Designing a minibinder against a Hymenobacter DUF3846 domain-containing protein

The target, a DUF3846 domain-containing protein from Hymenobacter: MPATATTYQPQLLDPHSAEPRTVSPANGRNFRLAELYQLLDCQTVEVVRLSDELILIIDEEGKFRQPAYLNLLATYLWYQHQPQARGVDSIVGRALLCHDKQFK

The starting design, an 85-residue minibinder: MSAVEEIKELLDKLIKAVKDEDDEAIEKIKEELKRVIRERKGGDLSKDNERKANILIIKAENYKLQGKSSDELADALERVKKYIK

The two are predicted to dock like this:
Amino acid sequence: MPATATTYQPQLLDPHSAEPRTVSPANGRNFRLAELYQLLDCQTVEVVRLSDELILIIDEEGKFRQPAYLNLLATYLWYQHQPQARGVDSIVGRALLCHDKQFK
Amino acid sequence: MSAVEEIKELLDKLIKAVKDEDDEAIEKIKEELKRVIRERKGGDLSKDNERKANILIIKAENYKLQGKSSDELADALERVKKYIK
């Protein structure tokens, strides 16, 4: 069932943590870029779309930085929504799982 | 021409091909990147630059799976040129 923007609780997925951490946008509605940069420890973000409603926001340059830690949970979630990504790509670093409308 | 210089030249061509949505050119450039990796690893292509070149190939192969437009890919490729040294 699709999540709605008003009820979805964003989750920060850290490659070094077994458990997602619930986070909330500071304004109660959507994440601003500066907030994303702090959460993800980066200066540029990109979106990996899971569905019409759910996205992962990640460090756009994360694979080019070393060390680049595989994010097993985020990669697994991506593959569940987009099976064609298996074997061809993966997620590294922190990933923010949120509703599409919570980004911009 | 060094491996790094060849990769940078191919990256510039890739950015242009992506902006032009020239799928045939994109495929040719991906194959040229694979050739550079195959022929120059163990020579003047460092392991770090080999890794980065493979990431460029992956981005060009898979951006649609991420839901990116061609313009978004081209912009991302421009921003990561600085990592090829």

The binder meets the target mainly through its third and fourth helices. Several of its side chains gather around target Phe64, while basic ones pair with the target's acidic Glu46, Glu60 and Glu61. Every structure and outcome here is a computed estimate, presumably plausible but never measured. Each candidate carries replacements in the parent, the best binder so far, and is compared with it.

1. Q: What does glutamine in place of Ile58, on helix 3, do?
A: The predicted effect is positive. Isoleucine only rests against target Asp89, whereas glutamine hydrogen-bonds to target Lys63 and the backbone of target Val88. An amide probably suits these polar surroundings better. Elsewhere, the binder's Leu65 backbone gains a hydrogen bond to target Trp78, though its Asp48 loses one to target Gln66. This candidate becomes the parent.

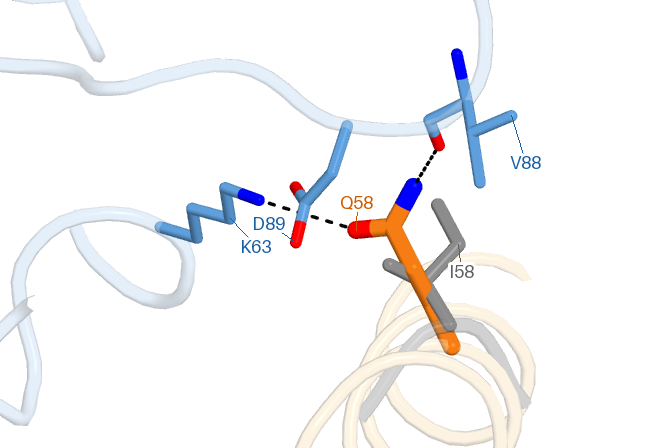
Glutamine (new, orange) in place of Ile58 (old, gray) is shown with target Lys63, Val88 and Asp89 (blue). Each close-up shows one of several predicted models, with close polar atoms joined by dashes; a bond that most other predictions lack is treated as absent in the text.

2. Q: What about proline in place of Leu65 on helix 3, with threonine in place of Ala76 and phenylalanine in place of Tyr83 on helix 4?
A: The candidate comes out far behind in the prediction, with no reliable placement on the target. In the parent, Leu65 lies against target Gln84 and Ala85, and Tyr83 hydrogen-bonds to target Glu61. Proline can distort a helix and phenylalanine lacks the hydroxyl, but no single replacement can be blamed.

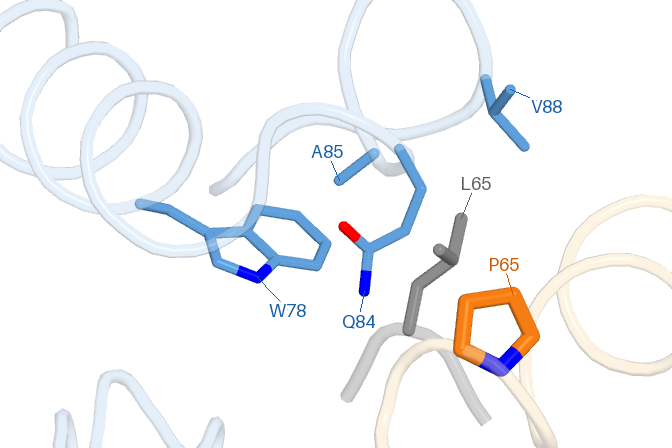
Proline in place of Leu65 is shown with target Trp78, Gln84 and Ala85.

3. Q: How does lysine in place of Arg79, on helix 4, fare?
A: It is predicted to diminish binding. Lysine keeps the salt bridge to target Glu60 and adds a hydrogen bond to target Thr44, so the contacts do not explain the decline.

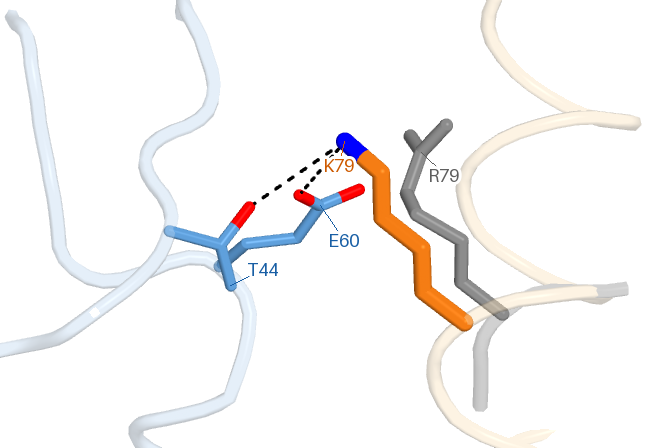
Lysine in place of Arg79 appears with target Thr44 and Glu60.

4. Q: What follows from isoleucine in place of Leu65?
A: This is expected to reduce affinity. Isoleucine still touches target Gln84 and Ala85, but the backbone hydrogen bond to target Trp78 gives way to simple packing. Binder Gln58 also loses both its hydrogen bonds, although binder Gln66 gains one to target Asp89. Branching close to the backbone may alter how the helix sits.

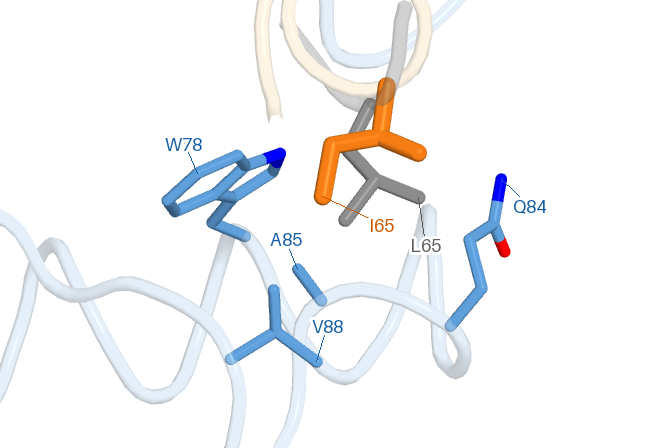
Isoleucine in place of Leu65 is drawn with target Trp78, Gln84 and Ala85.

5. Q: And glutamate in place of Leu65?
A: The predicted effect is negative. Glutamate hydrogen-bonds to target Gln84 but gives up leucine's packing and the bond to target Trp78. Neighbouring binder Gln66 lets go of target Val48 and Arg49. New contacts elsewhere apparently cannot make up for loosening this end of helix 3.

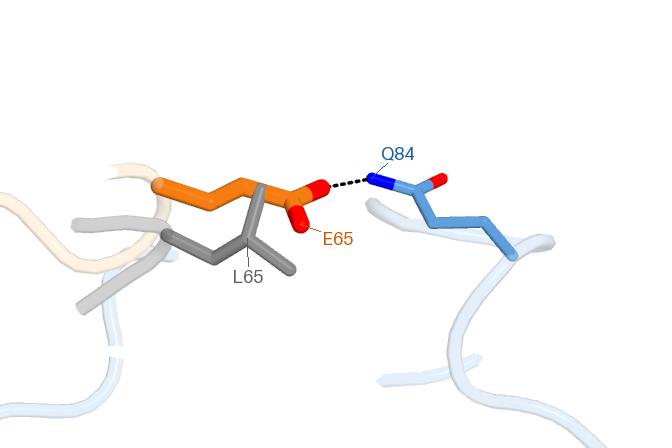
Glutamate in place of Leu65 appears with target Gln84, the old binder overlaid on the new pose.

6. Q: What happens with proline in place of Asp48, valine in place of Leu65 and threonine in place of Lys68?
A: Together they are predicted to diminish binding sharply, and no dependable complex emerges. The parent's Lys68, in a loop, forms a salt bridge with target Glu46 that threonine cannot make. Asp48 only grazes the target, but proline and valine could both unsettle helix 3. These possible causes cannot be separated.

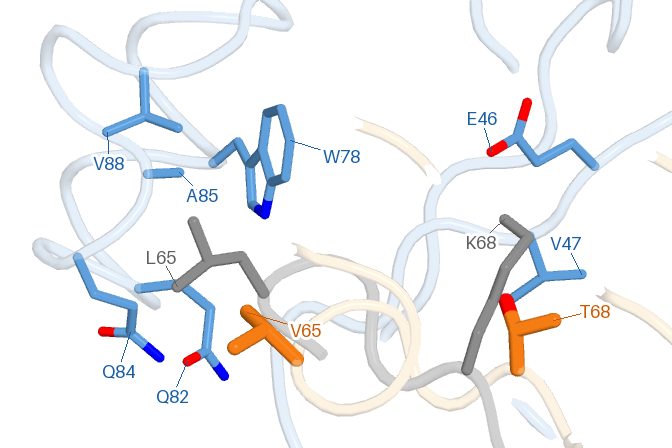
Valine in place of Leu65 and threonine in place of Lys68 appear with target residues including Glu46, Trp78 and Gln84.

7. Q: What does tyrosine in place of Arg51, on helix 3, bring?
A: It comes out behind in the prediction. Tyrosine preserves the hydrogen bond to the backbone of target Lys63 but loses the contact with target Gln66. A rigid ring may be less able than flexible arginine to reach both.

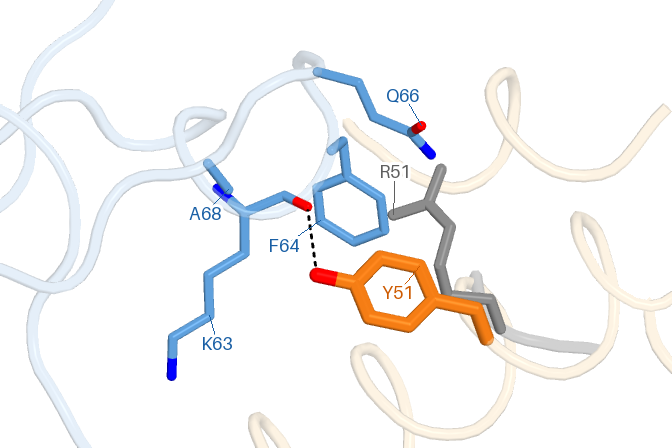
Tyrosine in place of Arg51 is shown with target Lys63, Phe64 and Gln66.

8. Q: How about valine in place of Ile55, also on helix 3?
A: The predicted effect is strongly negative. Valine, one carbon smaller, still touches target Lys63 and Phe64, yet binder Leu65 loses its hold on target Trp78 and Ala85. Ile55 may help set the position of the whole helix, though the local contacts do not explain so large a drop.

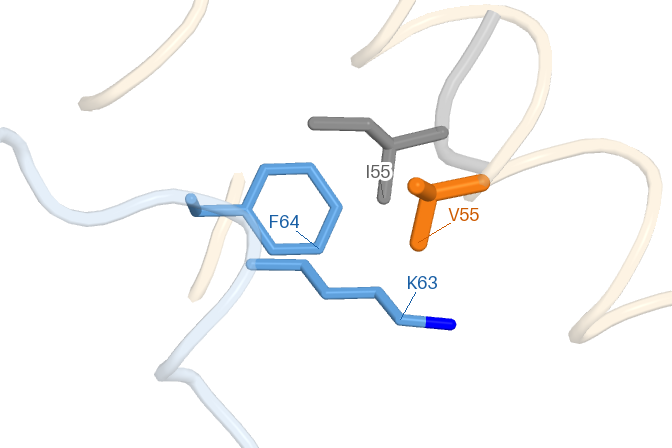
Valine in place of Ile55 is drawn with target Lys63 and Phe64.

9. Q: What comes of asparagine in place of Gln58, glycine in place of Leu65 and asparagine in place of Gln66?
A: They are expected to reduce affinity greatly, and the binder's position becomes uncertain. The parent's Gln66 lies against target Val48 and Trp78 and bonds backbone to backbone with target Arg49. All three replacements shorten contacting side chains on helix 3, so lost reach and packing are plausible joint causes.

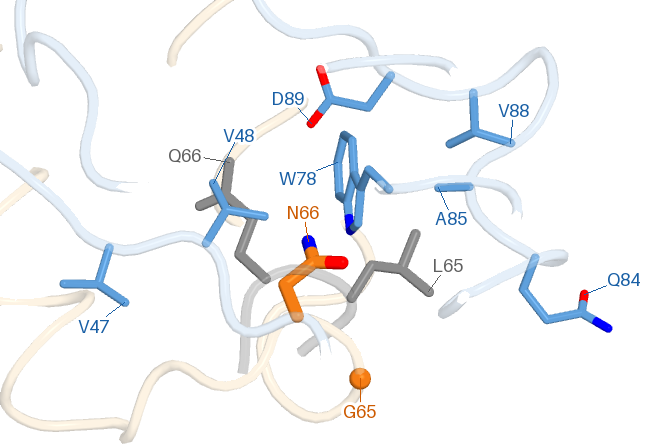
Asparagine in place of Gln66 and glycine in place of Leu65 are overlaid on the earlier pose, with target Val48, Trp78 and Gln84.

10. Q: What does histidine in place of Tyr83 do?
A: It is predicted to boost binding. Histidine retains the hydrogen bond to target Glu61 and the packing against target Phe64, so a smaller polar ring seems enough for both jobs. Binder Asn62 gains a hydrogen bond to target Asp89, while binder Arg51 loses its bond to target Lys63. His83 joins Gln58 in the new parent.

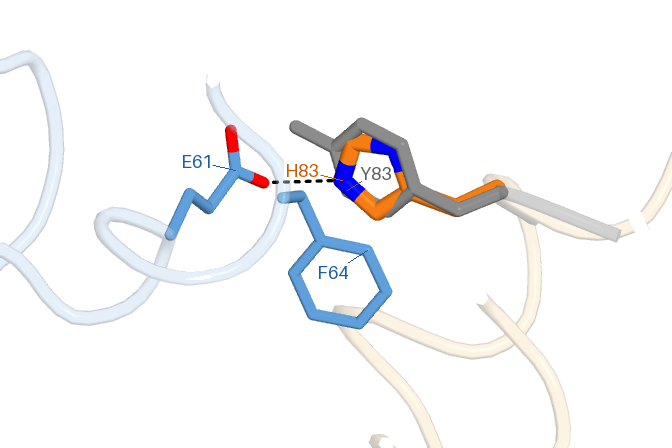
Histidine in place of Tyr83 appears with target Glu61 and Phe64.

11. Q: What about tyrosine in place of Arg51, valine in place of Leu56 and proline in place of Leu65?
A: This candidate comes out behind in the prediction. Tyrosine touches target Lys63 and bonds to its backbone, but valine no longer reaches target Phe64, and proline merely brushes target Gln82 and Gln84. Losing both leucines' packing may outweigh the contacts gained.

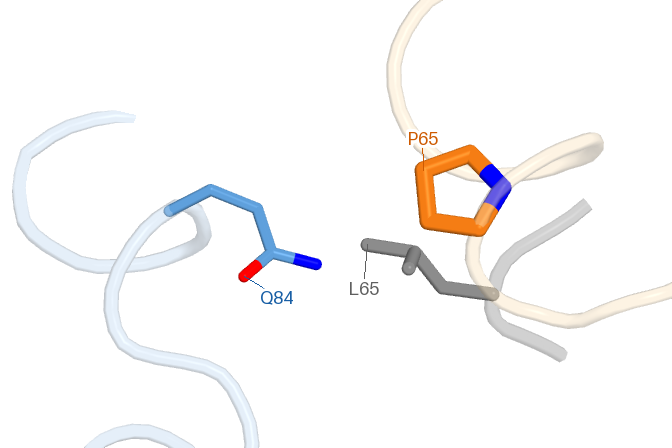
Proline in place of Leu65 appears with target Gln84, the old binder overlaid on the new pose.

12. Q: How do threonine in place of Gln58, arginine in place of Asn62 and glycine in place of Val80 fare?
A: They are expected to enhance affinity. On helix 3, threonine trades glutamine's hydrogen bonds for packing against target Asp89. Where asparagine engages only that aspartate, arginine forms salt bridges with both it and target Glu46 and leans on target Trp78, despite the like charge of target Lys63 nearby. On helix 4, glycine gives up valine's contact with target Phe64, but its backbone hydrogen-bonds to target Glu61. Better charge pairing and a closer approach may both contribute, and all three replacements pass into the parent.

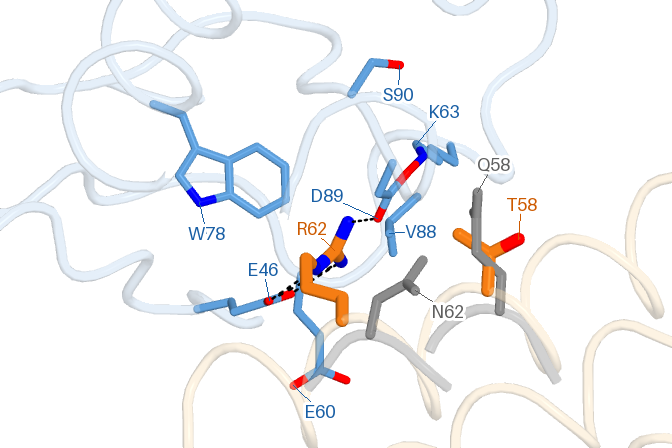
Arginine in place of Asn62 and threonine in place of Gln58 appear with target Glu46, Lys63, Trp78 and Asp89.

13. Q: What follows from lysine in place of Gly80?
A: It is predicted to diminish binding greatly. A salt bridge to target Glu60 replaces the backbone bond to target Glu61, and the binder shifts, forming new contacts but pulling its Asp48 and Arg51 off target Gln66. The parent's arrangement probably has no room for so long a side chain.

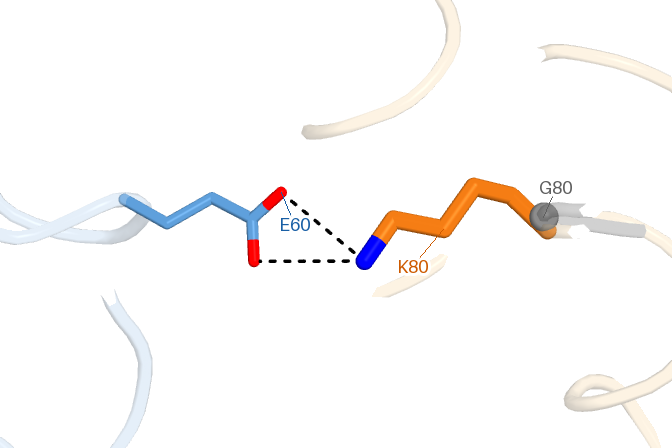
Lysine in place of Gly80 appears with target Glu60, the old binder overlaid on the new pose.

14. Q: What happens with lysine in place of Asp48, leucine in place of Ile55 and glutamine in place of Leu65?
A: The predicted effect is heavily negative, leaving no trustworthy binding arrangement. In the parent, Asp48 hydrogen-bonds to target Gln66, while Ile55 and Leu65 supply nonpolar packing. Reversing the first's charge, reshaping the second and making the third polar could each disturb helix 3's fit.

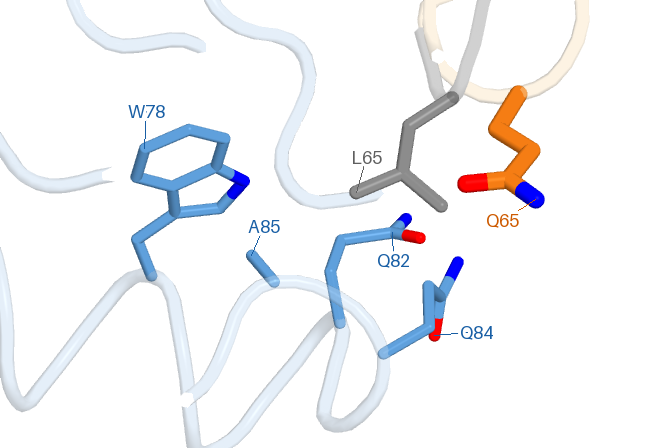
Glutamine in place of Leu65 is shown with target Trp78, Gln82, Gln84 and Ala85.

15. Q: And glutamate in place of Arg79?
A: It comes out far behind in the prediction, and the binder cannot be placed with confidence. Arginine pairs with target Glu60, whereas glutamate would face that residue with a like charge. Repulsion from this acidic loop is the likely cause.

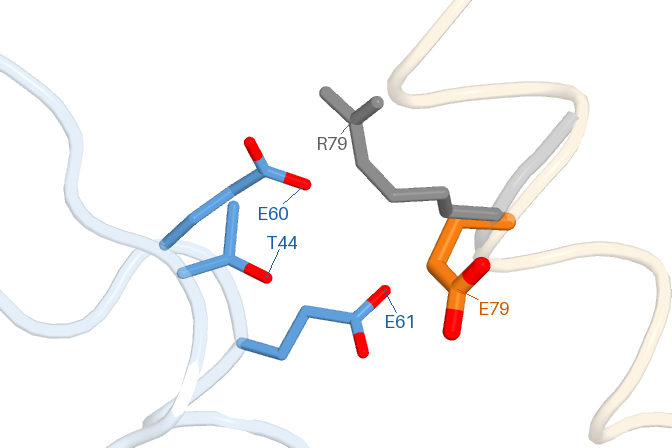
Glutamate in place of Arg79 is overlaid on the earlier pose, with target Thr44, Glu60 and Glu61.

16. Q: What comes of serine in place of Lys52, valine in place of Arg79 and glutamine in place of His83?
A: The combination is expected to reduce affinity steeply and yields no convincing complex. The parent's Lys52 and His83 both rest against target Phe64. Trimming one and removing the other's ring may uncover it, while valine cannot form the salt bridge to target Glu60. Each replacement's share is unknown.

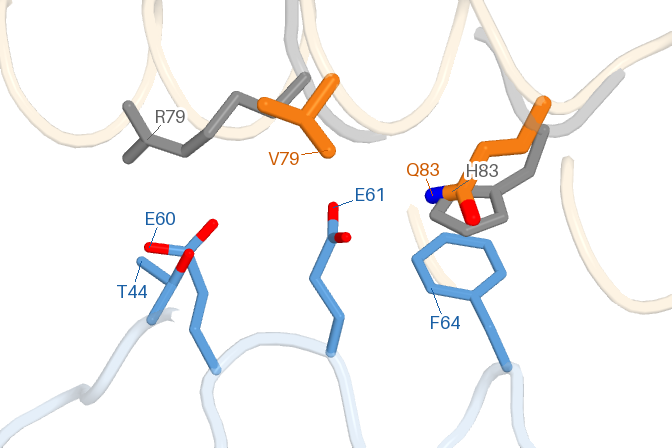
Glutamine in place of His83 and valine in place of Arg79 are overlaid on the earlier pose, with target Glu60, Glu61 and Phe64.

17. Q: What does glutamine in place of Lys16, on helix 1, do?
A: The predicted effect is essentially neutral. Neither side chain makes lasting contact with the target, which probably explains the indifference. The parent keeps Lys16.

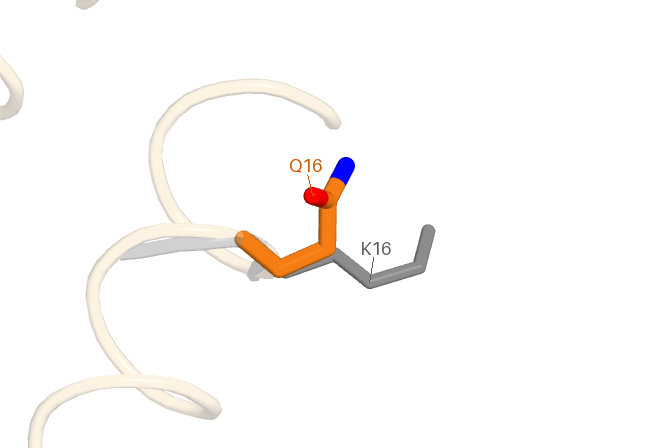
Glutamine in place of Lys16 is shown with no target residue near enough to draw.

18. Q: How about phenylalanine in place of Leu56, methionine in place of Lys68 and glutamate in place of His83?
A: They are predicted to diminish binding severely, with no credible docking. Phenylalanine may crowd target Phe64, methionine lacks the amine with which lysine likely bonds to the backbone of target Val47, and glutamate would confront target Glu61. Any of these could contribute.

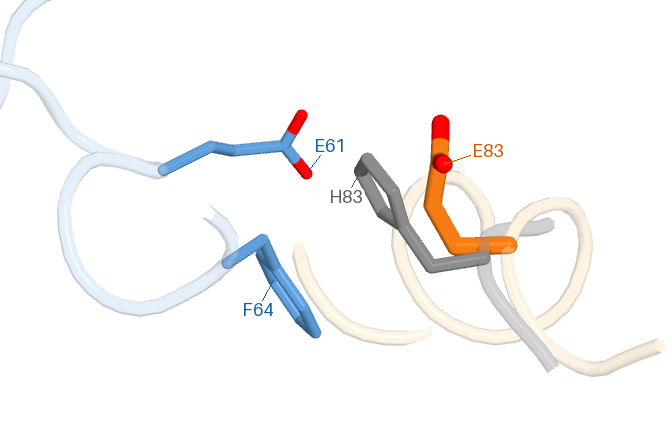
Glutamate in place of His83 is overlaid on the earlier pose, with target Glu61 and Phe64.

The best design is candidate 12, which comes out far ahead of the start in the prediction and has a confidently modelled interface. It differs from the start by Thr58, Arg62, Gly80 and His83.

Its sequence: MSAVEEIKELLDKLIKAVKDEDDEAIEKIKEELKRVIRERKGGDLSKDNERKANILITKAERYKLQGKSSDELADALERGKKHIK

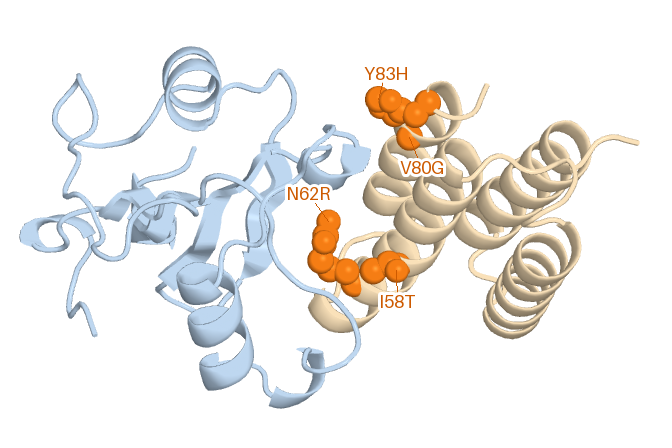
The final complex shows the target in pale blue, the binder in pale orange and the side chains changed from the start as orange spheres.

What, then, does this target want? The predictions favor a snug collar around target Phe64, built from the binder's Lys52, Ile55, Leu56 and His83, whose polar ring also bonds to target Glu61. They favor positive charges opposite the target's acids: binder Arg79 at target Glu60, binder Lys59 at target Glu46, and binder Arg62 between target Glu46 and Asp89. The binder's Arg62, Thr58 and Gly80 are supported only as a group. Along helix 3, arginine is preferred to tyrosine at position 51, and leucine at 65, against target Gln84 and Ala85, to isoleucine or glutamate.

The predictions most clearly disfavor shrinking binder Ile55, putting an acid at position 79 or adding a long side chain at 80. Even conservative replacements deserve caution, since a side chain can keep its own contacts while others loosen farther along the helix.